Engineer: The target is a CopY family transcriptional regulator: MPTSATEATPAQTPPRHGYMTDKDRYLDRLKRIEGQVRGVHRMVADEQYCIDILTQVSALTRALQAVALGLLDDHLKHCVLEAAHAGGDDADAKIKEATDAINRLVRS
The starting minibinder is: SSSPELSEEQIRTIGRIFDKLSDLKERLVEKARDPEKAELARQIIEMLDNVADQLFAMAMSSISSPEDRARILRKYRAFKRIRLRR

Analyst: All structures and outcomes here come from computation, not from experiment.

Engineer: The binder's M47, in helix 2, rests against target L69, L72 and D73. Is M47I tolerated without loss of affinity?

Analyst: Yes, and predicted affinity even improves, so it enters the parent sequence. I47 keeps target L69 and D73, while binder I44 picks up L72 and binder L40 loses L105. A shorter, stiffer side chain may fit this patch more neatly.

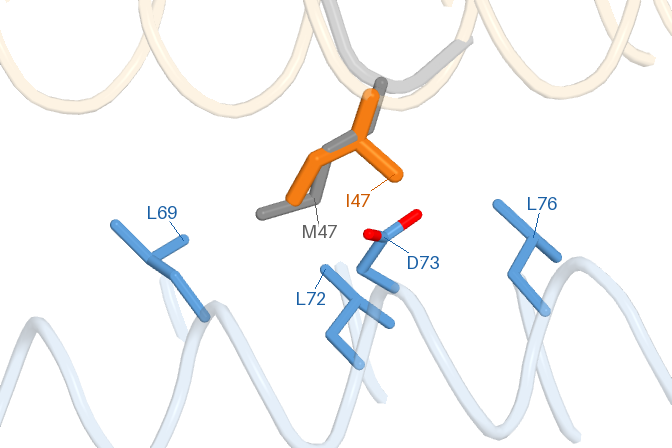
M47I near target L69, L72, D73 and L76, with the old side chain gray, the new one orange and target residues blue. The close-ups each come from a single predicted structure, whose polar contacts are dashed; the text goes by what most predictions agree on, which may be fewer bonds.

Engineer: In helix 1, E9 hydrogen-bonds to the target's G88 backbone, and L28 grazes target V106. In what direction, if any, would E9M with L28A move binding?

Analyst: Sharply downward, by prediction. No reliable bound arrangement emerges, so there are no new contacts to explain it or to separate the two mutations.

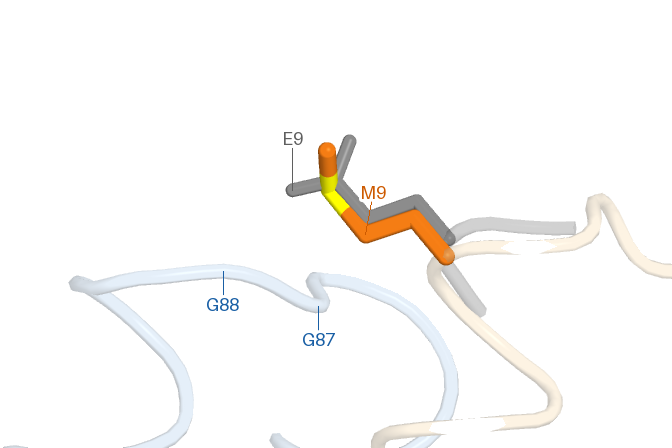
E9M beside target G87 and G88.

Engineer: T13 meets the target's G87–G88 loop, K31 lies on target V106, and L40 covers target Q65, L69 and V106. Does combining T13F, K31F and L40M impair binding?

Analyst: Yes, predicted binding is severely impaired, and the binder's placement becomes uncertain. Phenylalanine cannot make T13's side-chain hydrogen bond to the G88 backbone and may crowd the loop, but any of the three could be responsible.

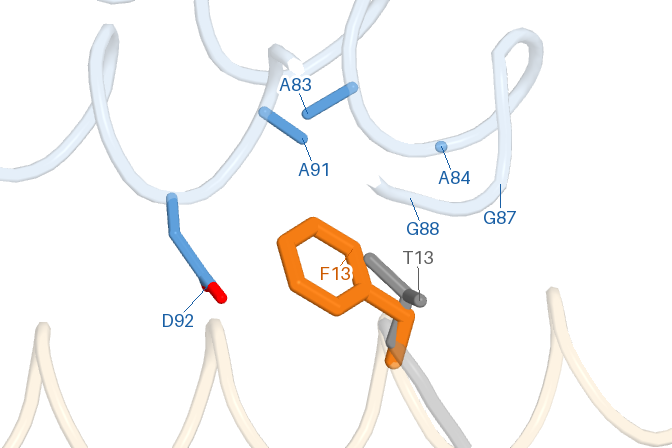
T13F with target A83, A84, G87, G88, A91 and D92.

Engineer: L24 contacts target I102, and Q54 contacts target K77. How does L24E with Q54A compare with the parent sequence?

Analyst: It probably outperforms it, and both mutations carry forward. E24 lies against target T99, while A54 just brushes target L81. A polar residue may suit the neighborhood of T99 and N103, though the gain could equally come from alanine, which favors helices.

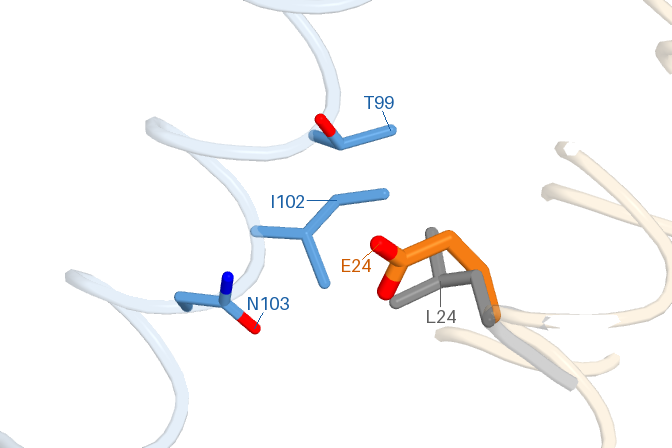
L24E near target T99, I102 and N103.

Engineer: L40 touches target Q65, L69 and L105, L48 skims L76 and I102, and V51 sits on L76, K77 and V80. Do L40M, L48D and V51D together make the binder bind better?

Analyst: No, it is predicted to bind far worse, with no dependable docking. Two aspartates facing a largely hydrophobic surface would be costly to bury, which is a plausible cause.

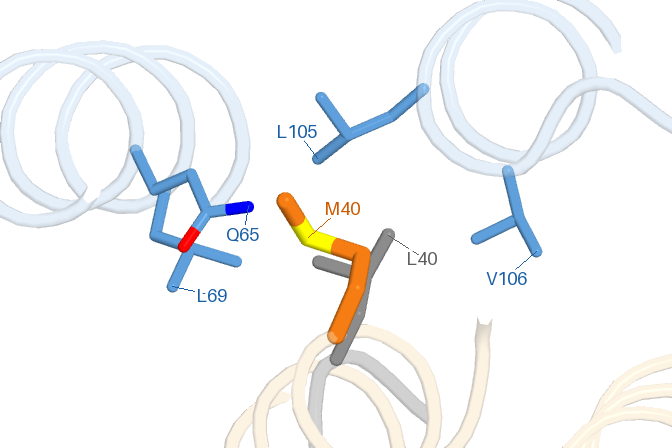
L40M among target Q65, L69, L105 and V106.

Engineer: I47 contacts target L69 and D73. Would the reversal I47M make the binder better?

Analyst: Probably not; it looks worse. M47 regains target L72 and binder L40 gains V106, but binder I44 loses L72. Isoleucine has now beaten methionine in two backgrounds, suggesting that fit matters more here than reach.

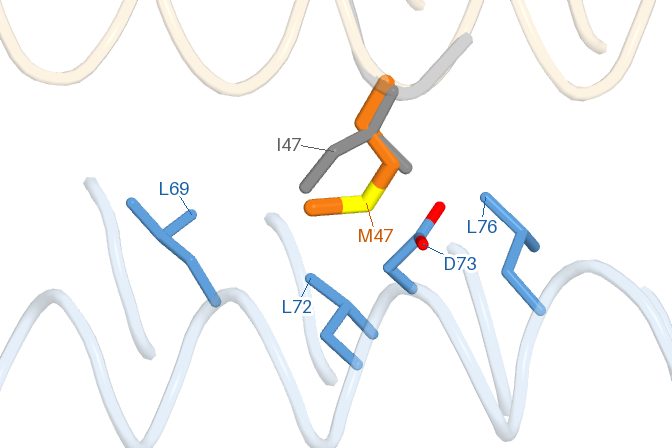
I47M near target L69, L72, D73 and L76.

Engineer: K31 leans on target V106, and I44 on target L69, L72 and I102. Is K31A with I44L tolerated without loss of affinity?

Analyst: Yes, predicted affinity is about unchanged, and the parent sequence stays. L44 keeps L69 and I102 but drops L72. A31 hardly reaches V106, which binder K37 now contacts, perhaps compensating.

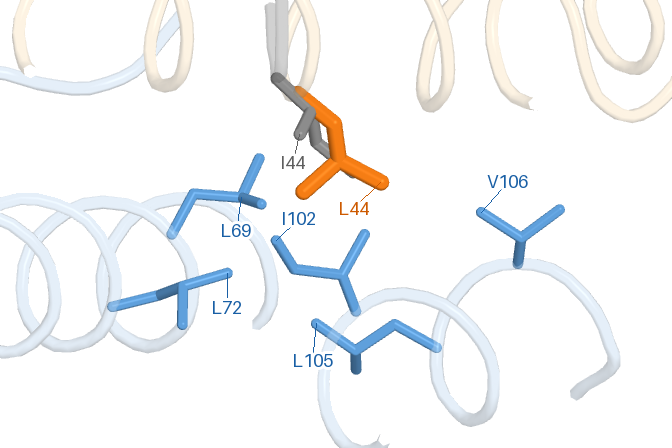
I44L among target L69, L72, I102, L105 and V106.

Engineer: E9 bonds to the target's G88 backbone, K20 lies on target I95, and E24 on target T99. Which way, if any, would E9H, K20I and E24L move binding?

Analyst: Steeply downward in the prediction. H9 keeps the bond and adds G87, I20 keeps I95, and L24 shifts to I102, while binder I44 loses target L72. These modest changes do not explain so large a drop.

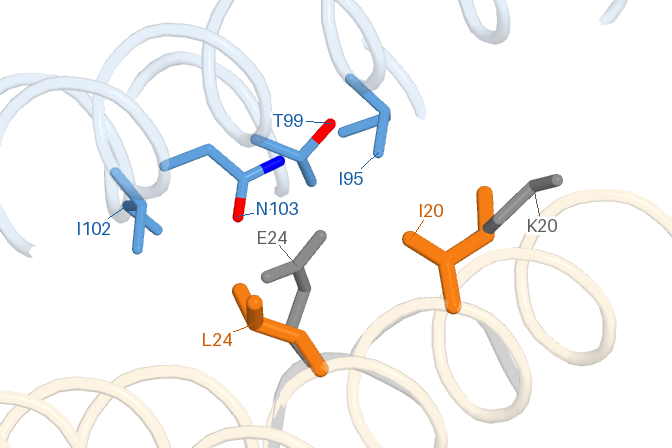
E24L and K20I with target I95, T99, I102 and N103.

Engineer: With E9 still at target G88 and E24 at target T99, does E9Q with E24K impair binding?

Analyst: No; predicted binding is left intact, without a gain to carry forward. Q9 only skims the loop, so that hydrogen bond seems dispensable. K24 contacts target I102 and hydrogen-bonds to N103, suggesting that either charge can serve there.

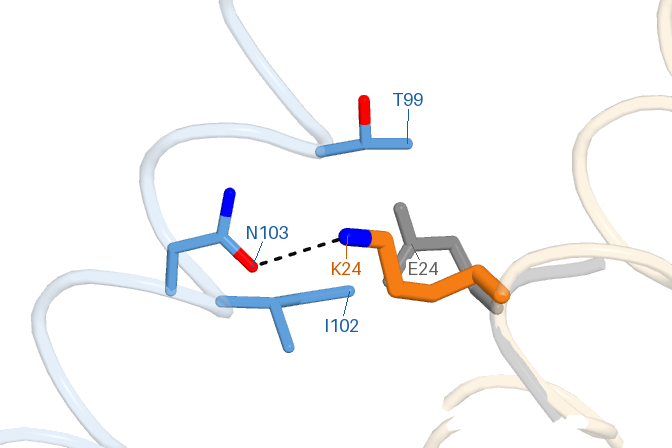
E24K near target T99, I102 and N103.

Engineer: Q10 rests on target H85 and bonds to its backbone. L28 grazes target V106, and L48 grazes L76 and I102. How do Q10L, L28M and L48A together compare with the parent sequence?

Analyst: This mutant probably underperforms it by a wide margin. L10 moves to target A84 without the bond, M28 settles on V106, and A48 has no lasting contact. Binder I14 loses target A84, and I44 loses L69 and L72, so the damage may be spread over both helices.

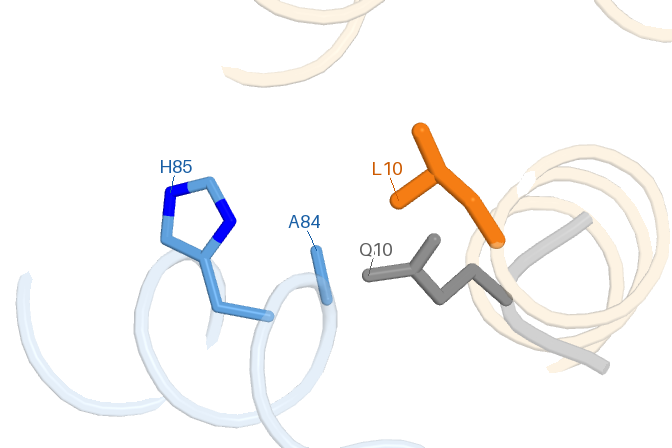
Q10L beside target A84 and H85.

Engineer: L55 sits against target V80. Does L55Y make the binder bind better?

Analyst: No, predicted binding is much worse, with no trustworthy placement. This mutation comes alone, so the effect belongs to tyrosine. Its large ring and hydroxyl probably do not fit the space leucine occupies.

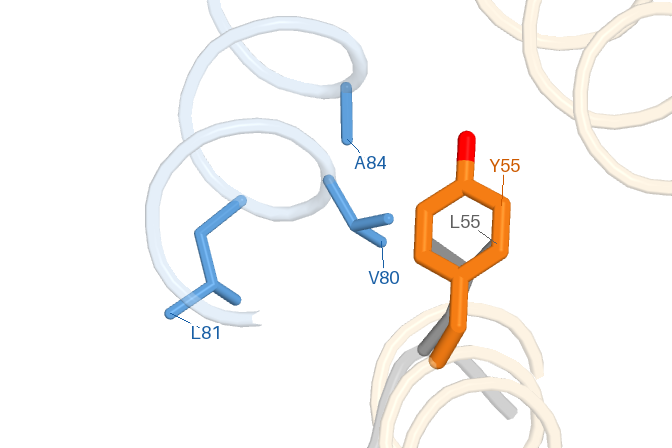
L55Y near target V80, L81 and A84.

Engineer: Q10 bonds to target H85, L28 brushes target V106, and L40 covers target Q65, L69 and L105. Would Q10E, L28F and L40M make the binder better?

Analyst: Probably not; it looks far worse. E10 loses the bond, F28 covers target I102 and V106, and M40 touches only V106. Binder K31 and K37 lose their hold on V106, and I44 loses L69. The ring may displace its neighbors, though L40M also recurs in poor mutants.

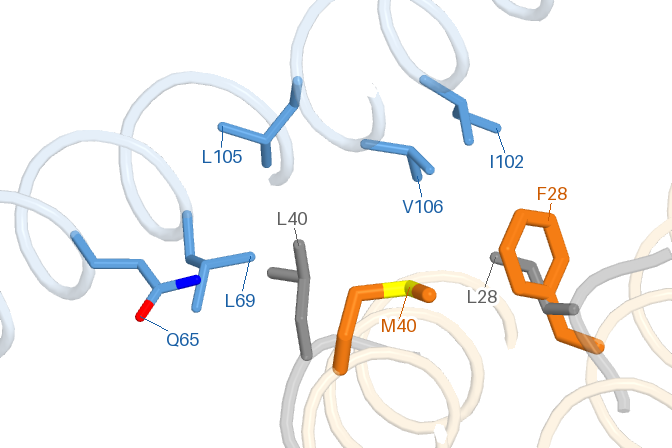
L40M and L28F with target Q65, L69, I102, L105 and V106.

Engineer: Q43 touches target L69, I47 touches L69 and D73, and L48 skims L76 and I102. Are Q43Y, I47L and L48F tolerated together without loss of affinity?

Analyst: No, much of the predicted affinity is lost. Y43 and L47 keep the same partners, and F48 presses more fully on L76 and I102. Despite gains around target N103 and V106, binder L40 and I44 both leave L69. The added bulk may lever helix 2 out of position.

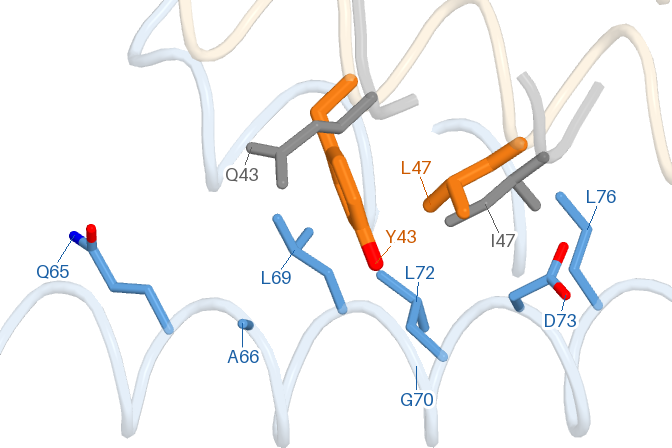
I47L and Q43Y with target Q65, A66, L69, G70, L72, D73 and L76.

Engineer: I44 contacts target L69, L72 and I102, V51 contacts L76, K77 and V80, and S62 has no regular partner. In what direction, if any, would I44L, V51A and S62Q move binding?

Analyst: Upward, as predicted binding goes, and all three join the parent sequence. L44 trades target L72 for V106, A51 keeps L76 and V80, and Q62 grazes H85. Binder K20, K37 and L40 gain contacts with target D92, R107 and V106 respectively, while L55 leaves V80. Alanine may let the helix settle closer, but no mutation is isolated.

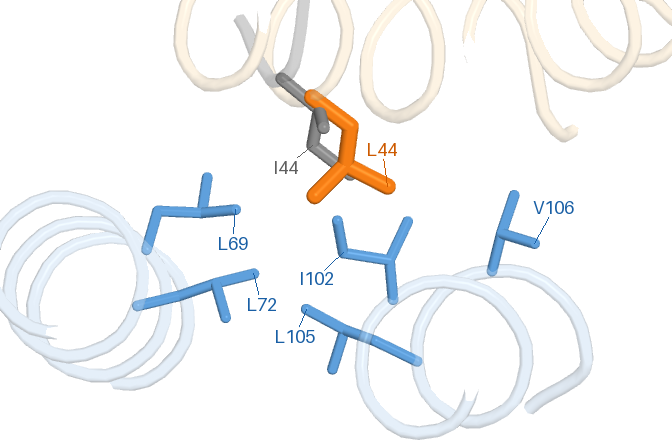
I44L with target L69, L72, I102, L105 and V106.

Engineer: I14 lies on target A84, K20 on D92 and I95, and N50 hydrogen-bonds to target D73. Does combining I14T, K20M and N50S impair binding?

Analyst: No; computed binding holds about level, and the parent sequence stays. T14 barely reaches A84, M20 adds target K96, and S50 bonds to target K77 instead. Binder K37 loses its bond to target R107. Small gains and losses may cancel.

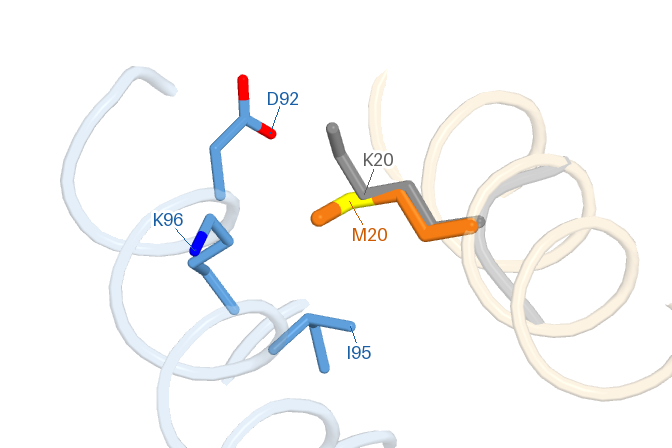
K20M near target D92, I95 and K96.

Engineer: Given K20's contacts with target D92 and I95, how does K20M alone compare with the parent sequence?

Analyst: It probably matches it, so lysine stays. M20 keeps both contacts and adds target K96. A long side chain lying across I95 seems to be enough, with or without the charge.

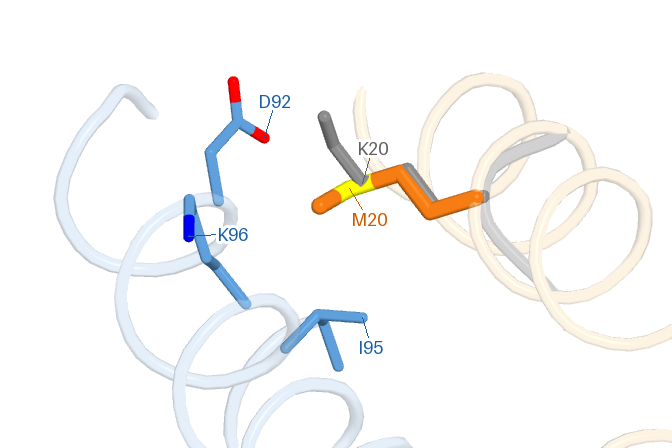
K20M alone, with target D92, I95 and K96.

Engineer: E24 now touches target T99 and I102 and bonds to N103, which binder R27 grazes. Does E24K with R27K make the binder bind better?

Analyst: No, predicted binding stays about the same, and neither is kept. K24 reproduces those contacts, again suggesting that the sign of the charge matters little. K27 has no lasting partner, while binder K37 loses target R107 and L40 loses V106.

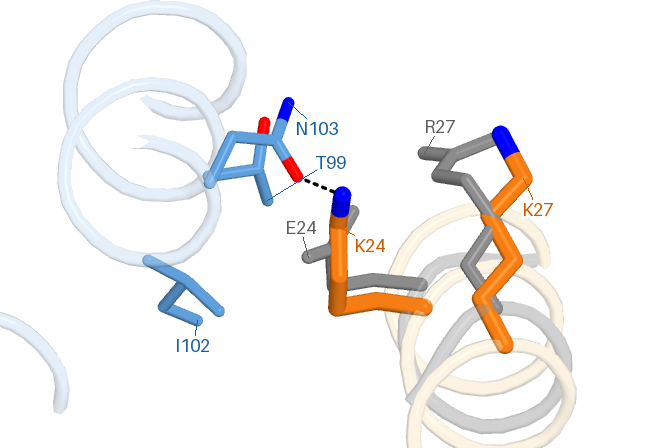
E24K and R27K near target T99, I102 and N103.

Engineer: Which design is best overall, and what does this target want?

Analyst: The best carries L24E, I44L, M47I, V51A, Q54A and S62Q. It is predicted to be far better than the start, with a confidently modelled interface: SSSPELSEEQIRTIGRIFDKLSDEKERLVEKARDPEKAELARQLIEILDNAADALFAMAMSQISSPEDRARILRKYRAFKRIRLRR

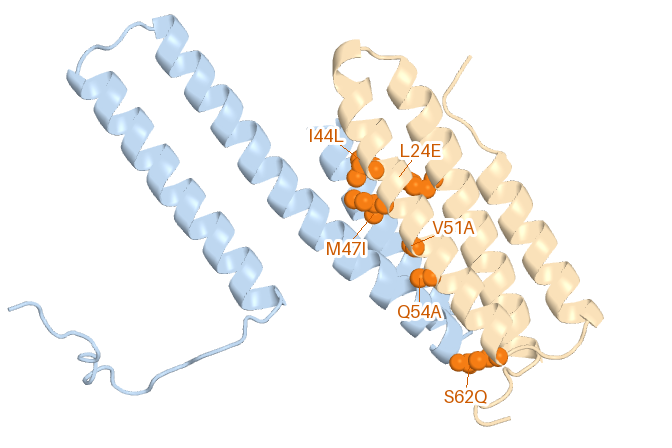
The final complex, with the target pale blue, the binder pale orange and side chains that differ from the start as orange spheres.

Analyst: The predictions favor compact aliphatic side chains along binder helix 2. L40, L44, I47 and A51 cover the target's hydrophobic stretch of L69, L72, L76, V80, I102 and V106, with isoleucine preferred to methionine at 47. On helix 1, I17 sits against target V80, A83, A84 and I95.

Around that core, the favored design keeps polar anchors. Binder Q10, T13 and K37 bond to the target backbone at H85, G88 and V106–R107, and binder R16 forms a salt bridge with target D92. Binder position 24 appears to suit a long polar residue of either charge near target N103, while 20 accepts lysine or methionine.

The clearest thing to avoid is tyrosine at binder position 55. The predictions also disfavor mutants with aspartates at 48 and 51, other added aromatic rings, or replacements of Q10, L28, L40 or L48, although those mutations appear only in combinations and their individual costs are unknown.